Designing a nanobody against a DUF4177 domain-containing protein from Roseovarius

Target sequence: MPLYEYKVLPAPTRGRKAPGVKTPEARFALGVEDLLNDMGRAGWEYLRTDILPSEERQGLTSTHTVYRSVAVFRREVVIPGTTQTTATDTAPDTAPLTPRSPDVIETD

Starting nanobody, numbered sequentially along its chain like the target: EVQLVESGGGLVQPGGSLRLSCAASGRTSSIKNMAWFRQAPGQEREFVAGILLLAGITLYADSVRGRFTNSRDNSKNTLYLQMNSLRAEDTAVYYCAATSEYYGYIPRLPSDYNYWGQGTLVTVSS

Modelled complex:
């Protein structure tokens, strides 16, 4: 079974201006699409968007819950010194979380 | 406040290489994106390459893809642009830019960036 690493990013809140993209909703959709494609070009697979509670300090004396929208991605971890394997390893490798080259999502 | 200083520009023959550096100082922990732009005489600033720091991913303009490589030295807060196979049309002043605003995507417009370096001239000529 391949090993995966995960990246969690704040969801986009800004629309992207582009020729022929005039409405706020279209600009927002383009911005989200750009995040997905920017990450995908670098080899990150989009999984889901979530809203998660975050307990955050409010002033010196209190905390409160802030709800944060996030986008979750994953990418296969390539273990240095190993070639592609067709067999699933039963023990995970704890090698550093280094990203794979974004130009190598093999289909061959 | 963030200060950006470019270096590494110069004169090079077609097919040659240069490496540009952009050293960031000040409140660098607030930076979300960095990018290279370039401006040829009589032209608008053009996006060359950008990085989303949270994800460590890079976007390249189509005109430079495969020839230019962004990289970053985390210990020195320095962004590099390795430019290979240079052509006459790459002649421009190259600017480093940064923003502390989070877009999600890699911003591509000059107006998306609020910190700018002074620029470094790259001339590609026989």
């Amino acid at each position: 079974m391949p090993l995966y690493e995960y990246k969690v990013l704040p969801a986009p809140t800004r629309g992207r201006k582009a020729p022929g993209v005039k409405t706020p909703e279209a600009r927002f959709a383009l911005g989200v699409e750009d995040l997905l494609n920017d990450m995908g070009r670098a080899g990150w697979e989009y999984l889901r968007t979530d809203i998660l509670p975050s307990e955050e300090r409010q002033g010196l004396t209190s905390t409160h819950t802030v709800y944060r929208s996030v986008a979750v991605f994953r990418r296969e971890v390539v273990i240095p010194g190993t070639t592609q394997t067709t067999a699933t390893d039963t023990a995970p490798d704890t090698a550093p979380l280094t990203p794979r080259s974004p130009d190598v999502i093999e289909t061959d | 406040e963030v200060q950006l200083v470019e270096s590494g520009g110069g004169l090079v023959q077609p097919g040659g290489s240069l490496r540009l550096s952009c050293a960031a100082s000040g409140r660098t922990s607030s930076i979300k994106n960095m990018a290279w732009f370039r401006q040829a005489p009589g032209q608008e600033r053009e996006f060359v390459a950008g990085i989303l720091l949270l994800a460590g991913i890079t976007l390249y303009a189509d005109s430079v893809r495969g020839r230019f490589t962004n990289s970053r030295d985390n210990s020195k807060n320095t962004l590099y642009l390795q430019m290979n196979s240079l052509r006459a049309e790459d002649t421009a002043v190259y600017y480093c830019a940064a923003t502390s605003e989070y877009y999600g995507y890699i911003p591509r417009l000059p107006s998306d960036y609020n910190y700018w370096g002074q620029g470094t001239l790259v001339t590609v000529s026989s």

Every structure and binding outcome described here is a prediction from modeled complexes, not a measurement.

1. With I57Y+Y102W+Y103W+I106H applied, predicted binding is greatly reduced relative to the starting design, which remains the reference. In that design, I57 in CDR2 rests against target D38, M39 and A42. In CDR3, Y102 and I106 hydrogen-bond to target P10 and D38, respectively, and Y103 lies against target R14. The variant has no reliable binding pose. Introducing four bulky rings may crowd the interface, though no single replacement can be blamed.

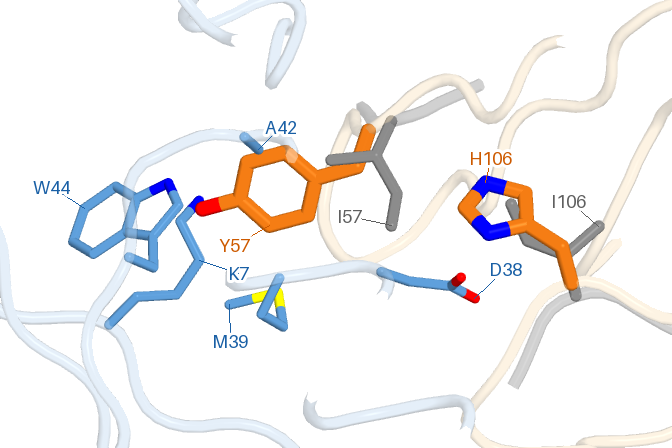
I57Y and I106H near target D38, M39 and A42, with old side chains gray, new ones orange and target residues blue. These views use one predicted model apiece and draw its polar contacts as dashes; the discussion ignores those that don't recur across predictions.

2. As a result of L59F+E101D+I106L+R108N, predicted affinity decreases, and the reference stands. F59 in CDR2 settles against target D38, and D101 in CDR3 preserves a salt bridge to target R14. However, the neutral N108 cannot reproduce the salt bridges from R108 to target D34 and D38. The binder shifts, L106 and N108 hydrogen-bond to target R16 instead, and CDR2 loses some packing. The weaker hold on the target's acidic helix is a plausible cost.

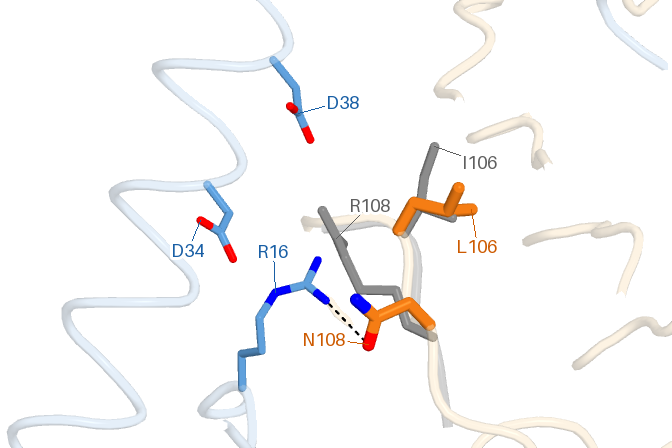
R108N and I106L with target R16, D34 and D38.

3. For L52M+A55L+L59F+L109I, the computed binding verdict is strongly unfavorable. M52 and I109 only graze the target, as the leucines did. In CDR2, L55 adds target K7 to the alanine's contacts with L9 and M39, while F59 meets target R41. Yet the binder's L54 leaves target P10, and its I57 leaves target D38. The larger side chains may gain contacts by displacing their neighbors.

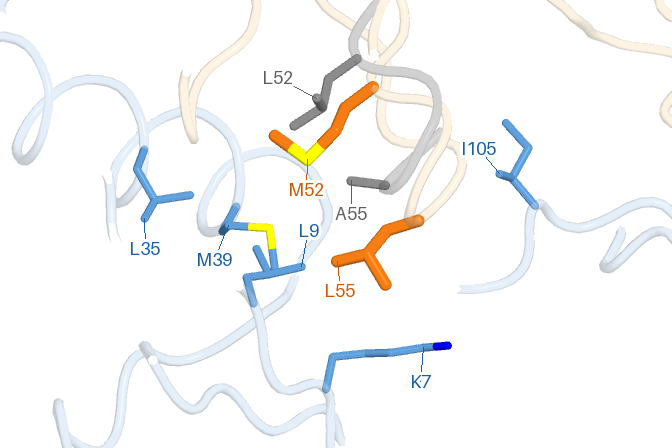
A55L and L52M with target K7, L9, L35 and M39.

4. The binder with L109E is predicted to be comparable to the reference, so the replacement is not kept. L109 in CDR3 only brushes target K17. A glutamate could in principle pair with that lysine, but E109 makes no lasting contact. The pose moves and the binder's R108 loses its salt bridge to target D34, apparently at little cost. An opposite charge nearby does not guarantee an ion pair.

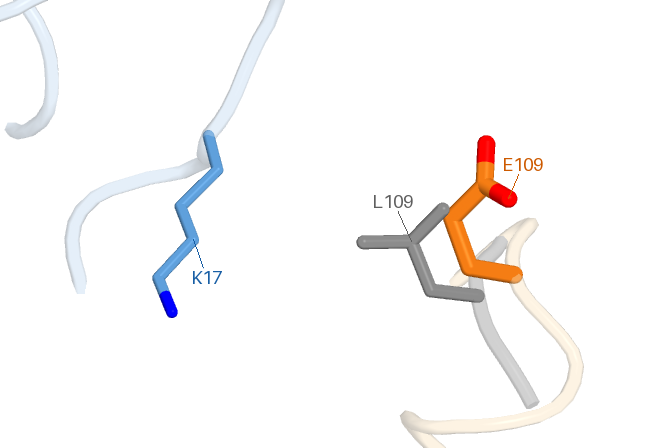
L109E and target K17.

5. With Y102F+Y105T applied, binding is expected to weaken. F102 still lies against target P10 but lacks the hydroxyl to hydrogen-bond with its backbone. T105, also in CDR3, retains contact with target D34 and L35 but gives up the tyrosine's reach to G15, R16 and G31. It gains a hydrogen bond to target D38 as the binder's I106 loses one in the shifted pose. Losing both bonds to the target's loop backbone may explain the decline.

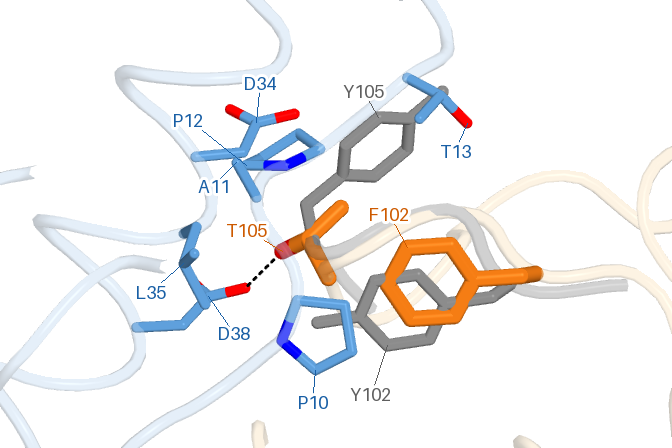
Y105T and Y102F with target P10, D34, L35 and D38.

6. As a result of Y102M+G104M+Y105S+R108Y, predicted affinity falls sharply. No dependable pose emerges, so the explanation must come from what is removed. These CDR3 replacements take away two tyrosines that bond to the backbone of target P10 and G15, a flexible glycine, and the arginine that pairs with target D34 and D38. That is probably too much to lose at once.

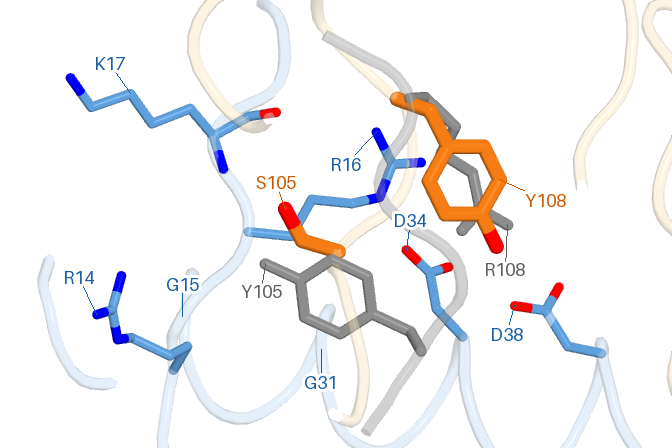
Y105S and R108Y overlaid on the reference pose, with target G15, R16, D34 and D38.

7. For Y105K, the modeled binding verdict is neutral, and the reference is unchanged. The lysine trades the tyrosine's broad packing and its bond to target G15 for a salt bridge with target D34, although it sits near the positive R16. As the binder repositions, its G104 forms a backbone hydrogen bond with target L35. Gains and losses seem to cancel, showing that position 105 need not be aromatic.

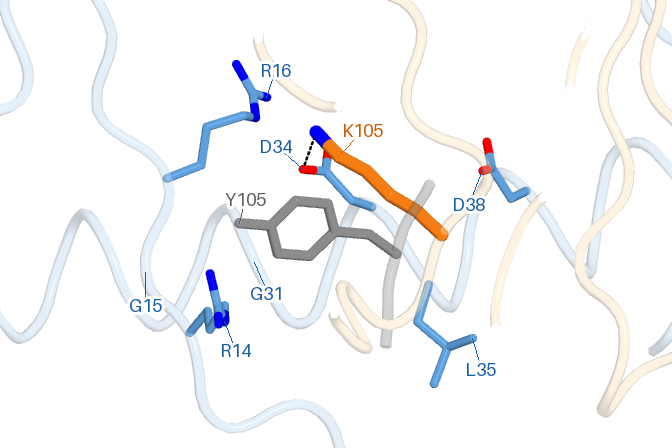
Y105K with target G15, R16, D34 and L35.

8. The variant with Y105Q+R108Y is a weaker predicted binder than the reference. Q105 touches target D34, and Y108 hydrogen-bonds to target R16, but the arginine's salt bridges are gone. In the altered pose, new contacts form with R100, P102 and I105 near the target's C-terminus. That proline-rich stretch is likely flexible and may be a poor substitute for a firm hold on the helix.

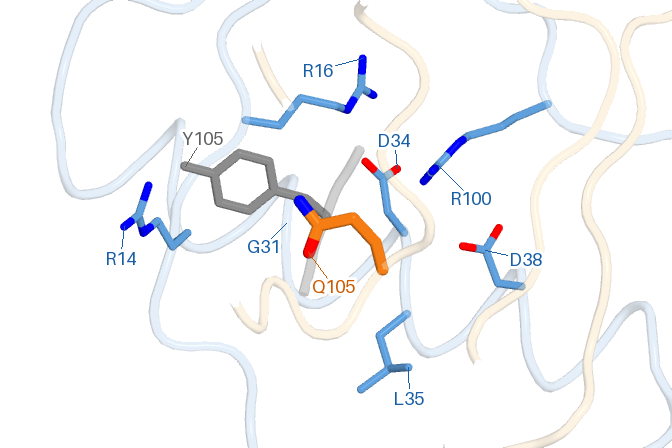
Y105Q with target R16, D34 and R100.

9. With G104Y+I106Y applied, predicted binding is much reduced, and the model cannot place the binder with confidence. In the reference, G104 sits close to target P12 and L35, while I106 leans on target D38 and bonds to it through its backbone. Two large rings may not fit here, and replacing the glycine could also restrict how CDR3 bends.

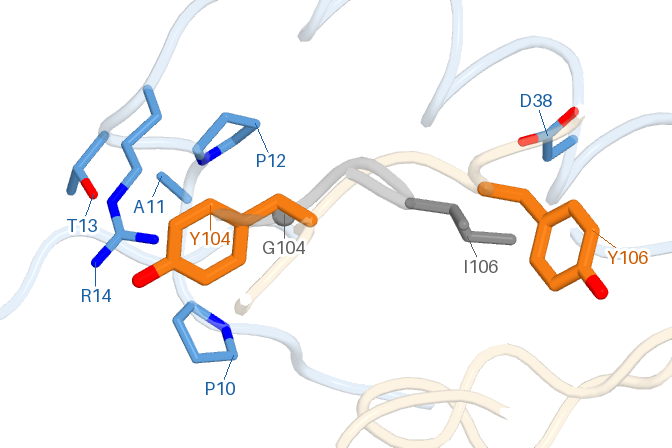
G104Y and I106Y with target P12, R14 and D38.

10. As a result of A55T+Y102E, computed affinity drops steeply, leaving no trustworthy pose. The original A55 nestles against target L9 and M39, and Y102 covers target P10. Threonine brings a branched, polar group to the first site, and glutamate puts a charge in place of a ring at the second. Either could be a poor match for these nonpolar surfaces.

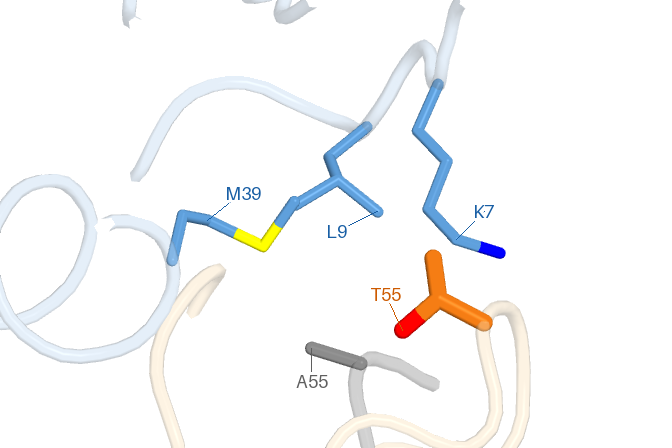
A55T with target K7, L9 and M39.

11. For Y103V, the predicted binding verdict is neutral, so the reference keeps its tyrosine. Y103 lies against target R14, whereas the shorter valine only skims target P12, T13 and R14. Aromatic rings often pair well with arginine, but this one appears to contribute little. A visible contact is not necessarily an important one.

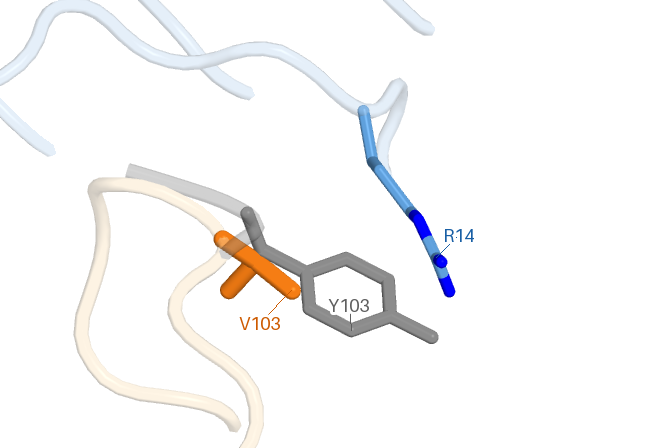
Y103V and target R14.

12. The binder with A55L+Y103H+I106D+L109F is predicted to be far weaker than the reference. Its pose is too uncertain to show new contacts. Aspartate at 106 would put a negative charge where isoleucine meets the negative target D38, and leucine at 55 again adds bulk beside target L9 and M39. Both are reasonable suspects, but the four replacements cannot be separated.

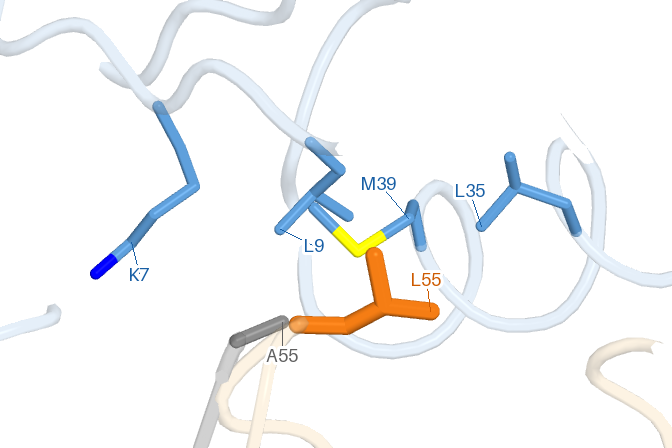
A55L overlaid on the reference pose, with target K7, L9, L35 and M39.

13. With L59Y+S111E applied, predicted binding is enhanced, and this variant becomes the reference. L59 hardly reached target D38 and R41, but Y59 rests against both. In CDR3, S111 had no stable partner, while E111 forms a salt bridge with target K17. The pose adjusts, costing the binder's I106 its hydrogen bond to target D38. Both replacements turn underused positions into contacts, and either or both may account for the gain.

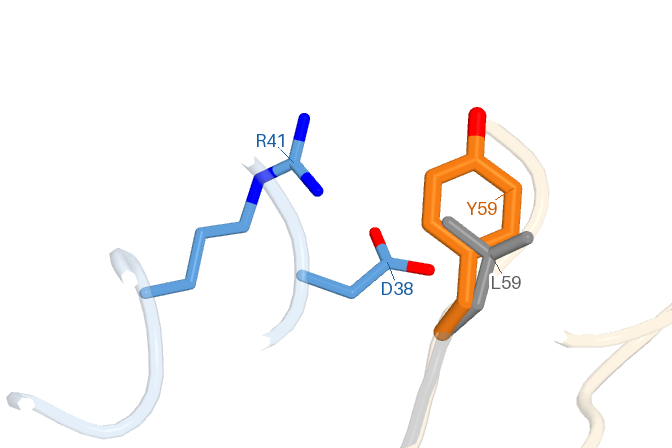
L59Y with target D38 and R41, the earlier binder overlaid on the new pose.

14. As a result of Y105N, predicted affinity increases, and the replacement joins the reference. The tyrosine spread across target R14, G15, R16 and G31. The smaller asparagine keeps the G31 contact and hydrogen-bonds to the backbone of target R14. The binder also moves, so that the backbone of Y102 bonds to target T13 and that of Y103 to target T13 and R14. Size alone is unlikely to explain this, since the variants containing threonine or serine fared poorly. Asparagine's short amide seems to help CDR3 align with the target loop.

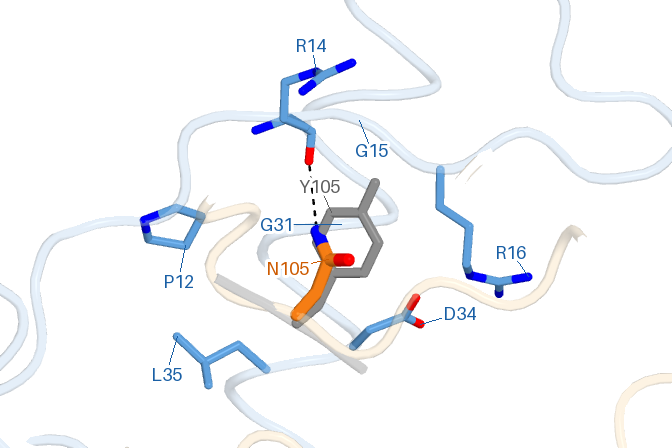
Y105N with target R14, G15, R16 and G31.

15. For K32Q+E101L, the computed binding verdict is strongly unfavorable, with no convincing pose. Leucine at 101 removes the salt bridge to target R14. K32 in CDR1 has no consistent target contact, so the interface does not explain any effect of replacing it, though it could support the binder's own loops. This pair does not reveal which replacement is responsible.

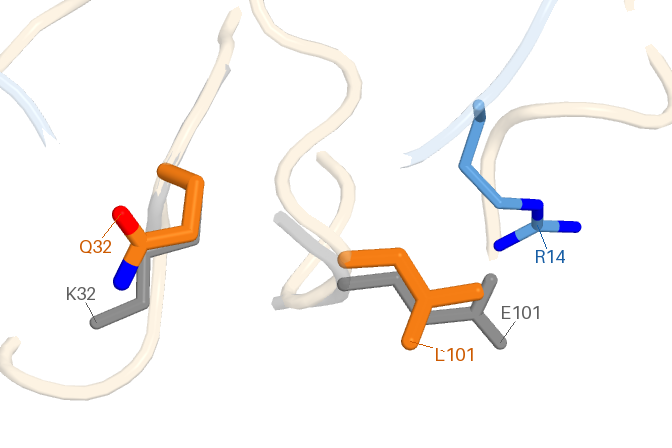
E101L and K32Q overlaid on the reference pose, with target R14.

16. The variant with G56T+Y59E is a much weaker predicted binder than the reference. Y59 touches target D38 and R41 only lightly in the current pose. E59 makes a salt bridge with the arginine but also approaches the like-charged aspartate, while T56 in CDR2 merely grazes target K7. The binder shifts, and its Y102 and Y103 lose their backbone bonds to target T13 and R14. That distant loss probably outweighs the new ion pair.

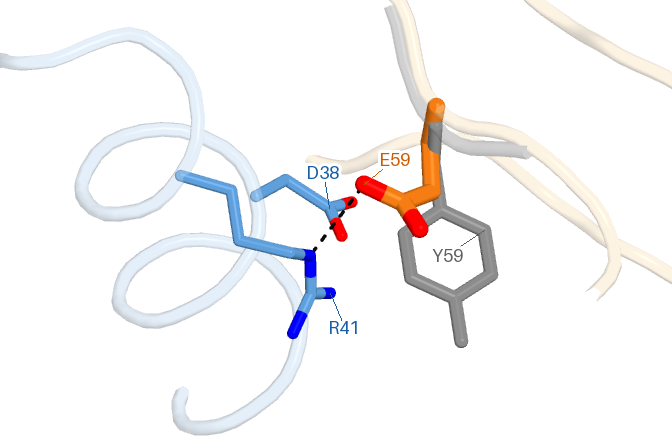
Y59E with target D38 and R41, the earlier binder overlaid on the new pose.

17. With A55L+E111Q applied, binding is expected to be greatly reduced, and no clear pose is found. In the reference, A55 touches target L9 and hydrogen-bonds through its backbone to target K7, a close approach that leucine may obstruct. Glutamine at 111 keeps roughly the shape of glutamate but lacks the charge for a salt bridge with target K17. Both ends of the interface may therefore suffer.

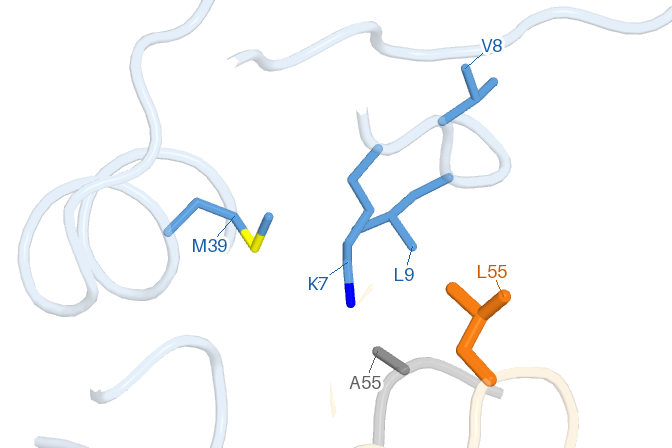
A55L with target K7, V8, L9 and M39.

18. As a result of L52Y+G56D+I57V+E101L, predicted affinity increases, and all four replacements enter the reference. In CDR2, Y52 rests on target L9 and L35, where leucine only skimmed L35. V57 preserves the contacts with target D38 and M39, and D56 just brushes target K7. L101 lies along target R14 without a salt bridge, so that ion pair is dispensable in this setting. In the adjusted pose, the binder's Y102 adds packing on target T13 and a backbone bond to R14. Fuller coverage of the hydrophobic patch is a plausible benefit, but no replacement is tested alone.

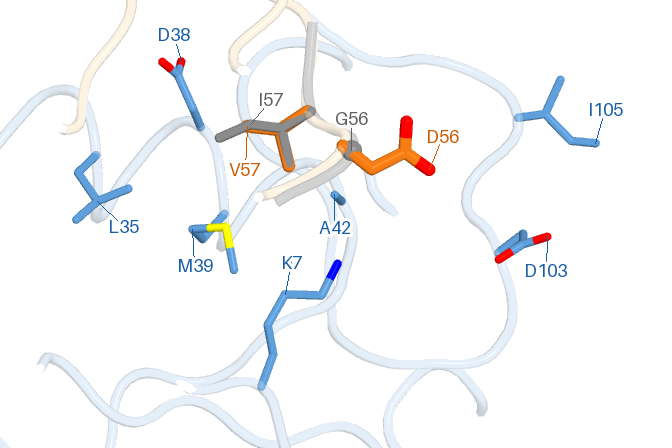
I57V and G56D with target K7, D38, M39 and A42.

19. For Y52N+A55V+L101E+N114D, the predicted binding verdict is strongly unfavorable, and the reference stands. The model finds no reliable pose. Asparagine removes the ring covering target L9 and L35, and valine enlarges position 55 beside target K7 and L9, so CDR2 may no longer fit. Restoring glutamate at 101 does not rescue the variant. N114 in CDR3 had no lasting target contact, leaving the role of its replacement unclear.

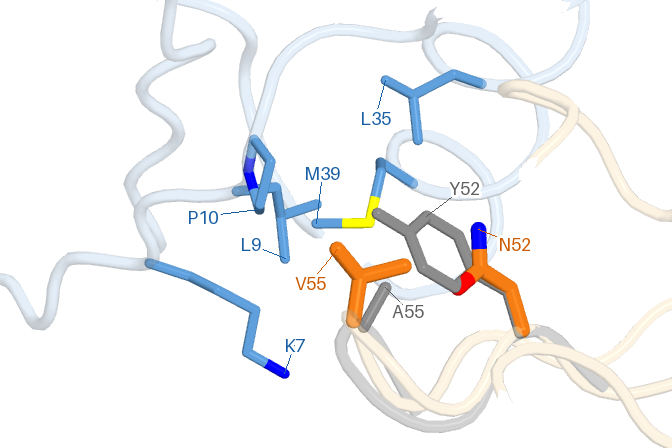
A55V and Y52N overlaid on the reference pose, with target K7, L9, P10 and L35.

The best design overall is variant 18, which carries L52Y+G56D+I57V+L59Y+E101L+Y105N+S111E. It is predicted to bind far better than the starting nanobody, with a confidently modeled interface.

Final sequence: EVQLVESGGGLVQPGGSLRLSCAASGRTSSIKNMAWFRQAPGQEREFVAGIYLLADVTYYADSVRGRFTNSRDNSKNTLYLQMNSLRAEDTAVYYCAATSLYYGNIPRLPEDYNYWGQGTLVTVSS

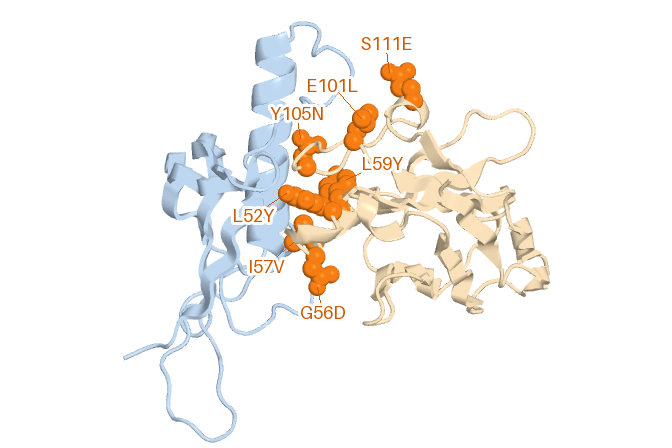
The final complex, with the target pale blue, the binder pale orange and the side chains that differ from the start shown as orange spheres.

The predictions favor a binder that covers the target's hydrophobic patch with CDR2 and follows its P10 to K17 loop with CDR3. In CDR2, they favor an aromatic side chain at 52 over target L9 and L35, leucine at 54 against L9 and P10, and a compact hydrophobic residue at 57 against D38 and M39. An uncharged tyrosine at 59 suits the oppositely charged target pair D38 and R41. Position 55 appears best left as alanine: every variant that enlarges it fares much worse, although each also carries other replacements.

In CDR3, the predictions favor hydrogen bonds to the target's backbone. Y102 bonds to target P10, the backbones of Y102 and Y103 pair with target T13 and R14, and N105 adds a bond to R14. Y105N is the only replacement shown to improve predicted binding on its own. The favored charges are a positive residue at 108 for target D34 and a negative one at 111 for target K17, while position 101 can meet target R14 with a nonpolar side chain.

The modeled outcomes argue against replacing Y102 or R108, adding bulk at 55 or 104, and placing an acid beside target D38, though these cautions all come from combined replacements. A new local contact appears worthwhile only when the binder keeps its hold on both the target loop and the hydrophobic patch.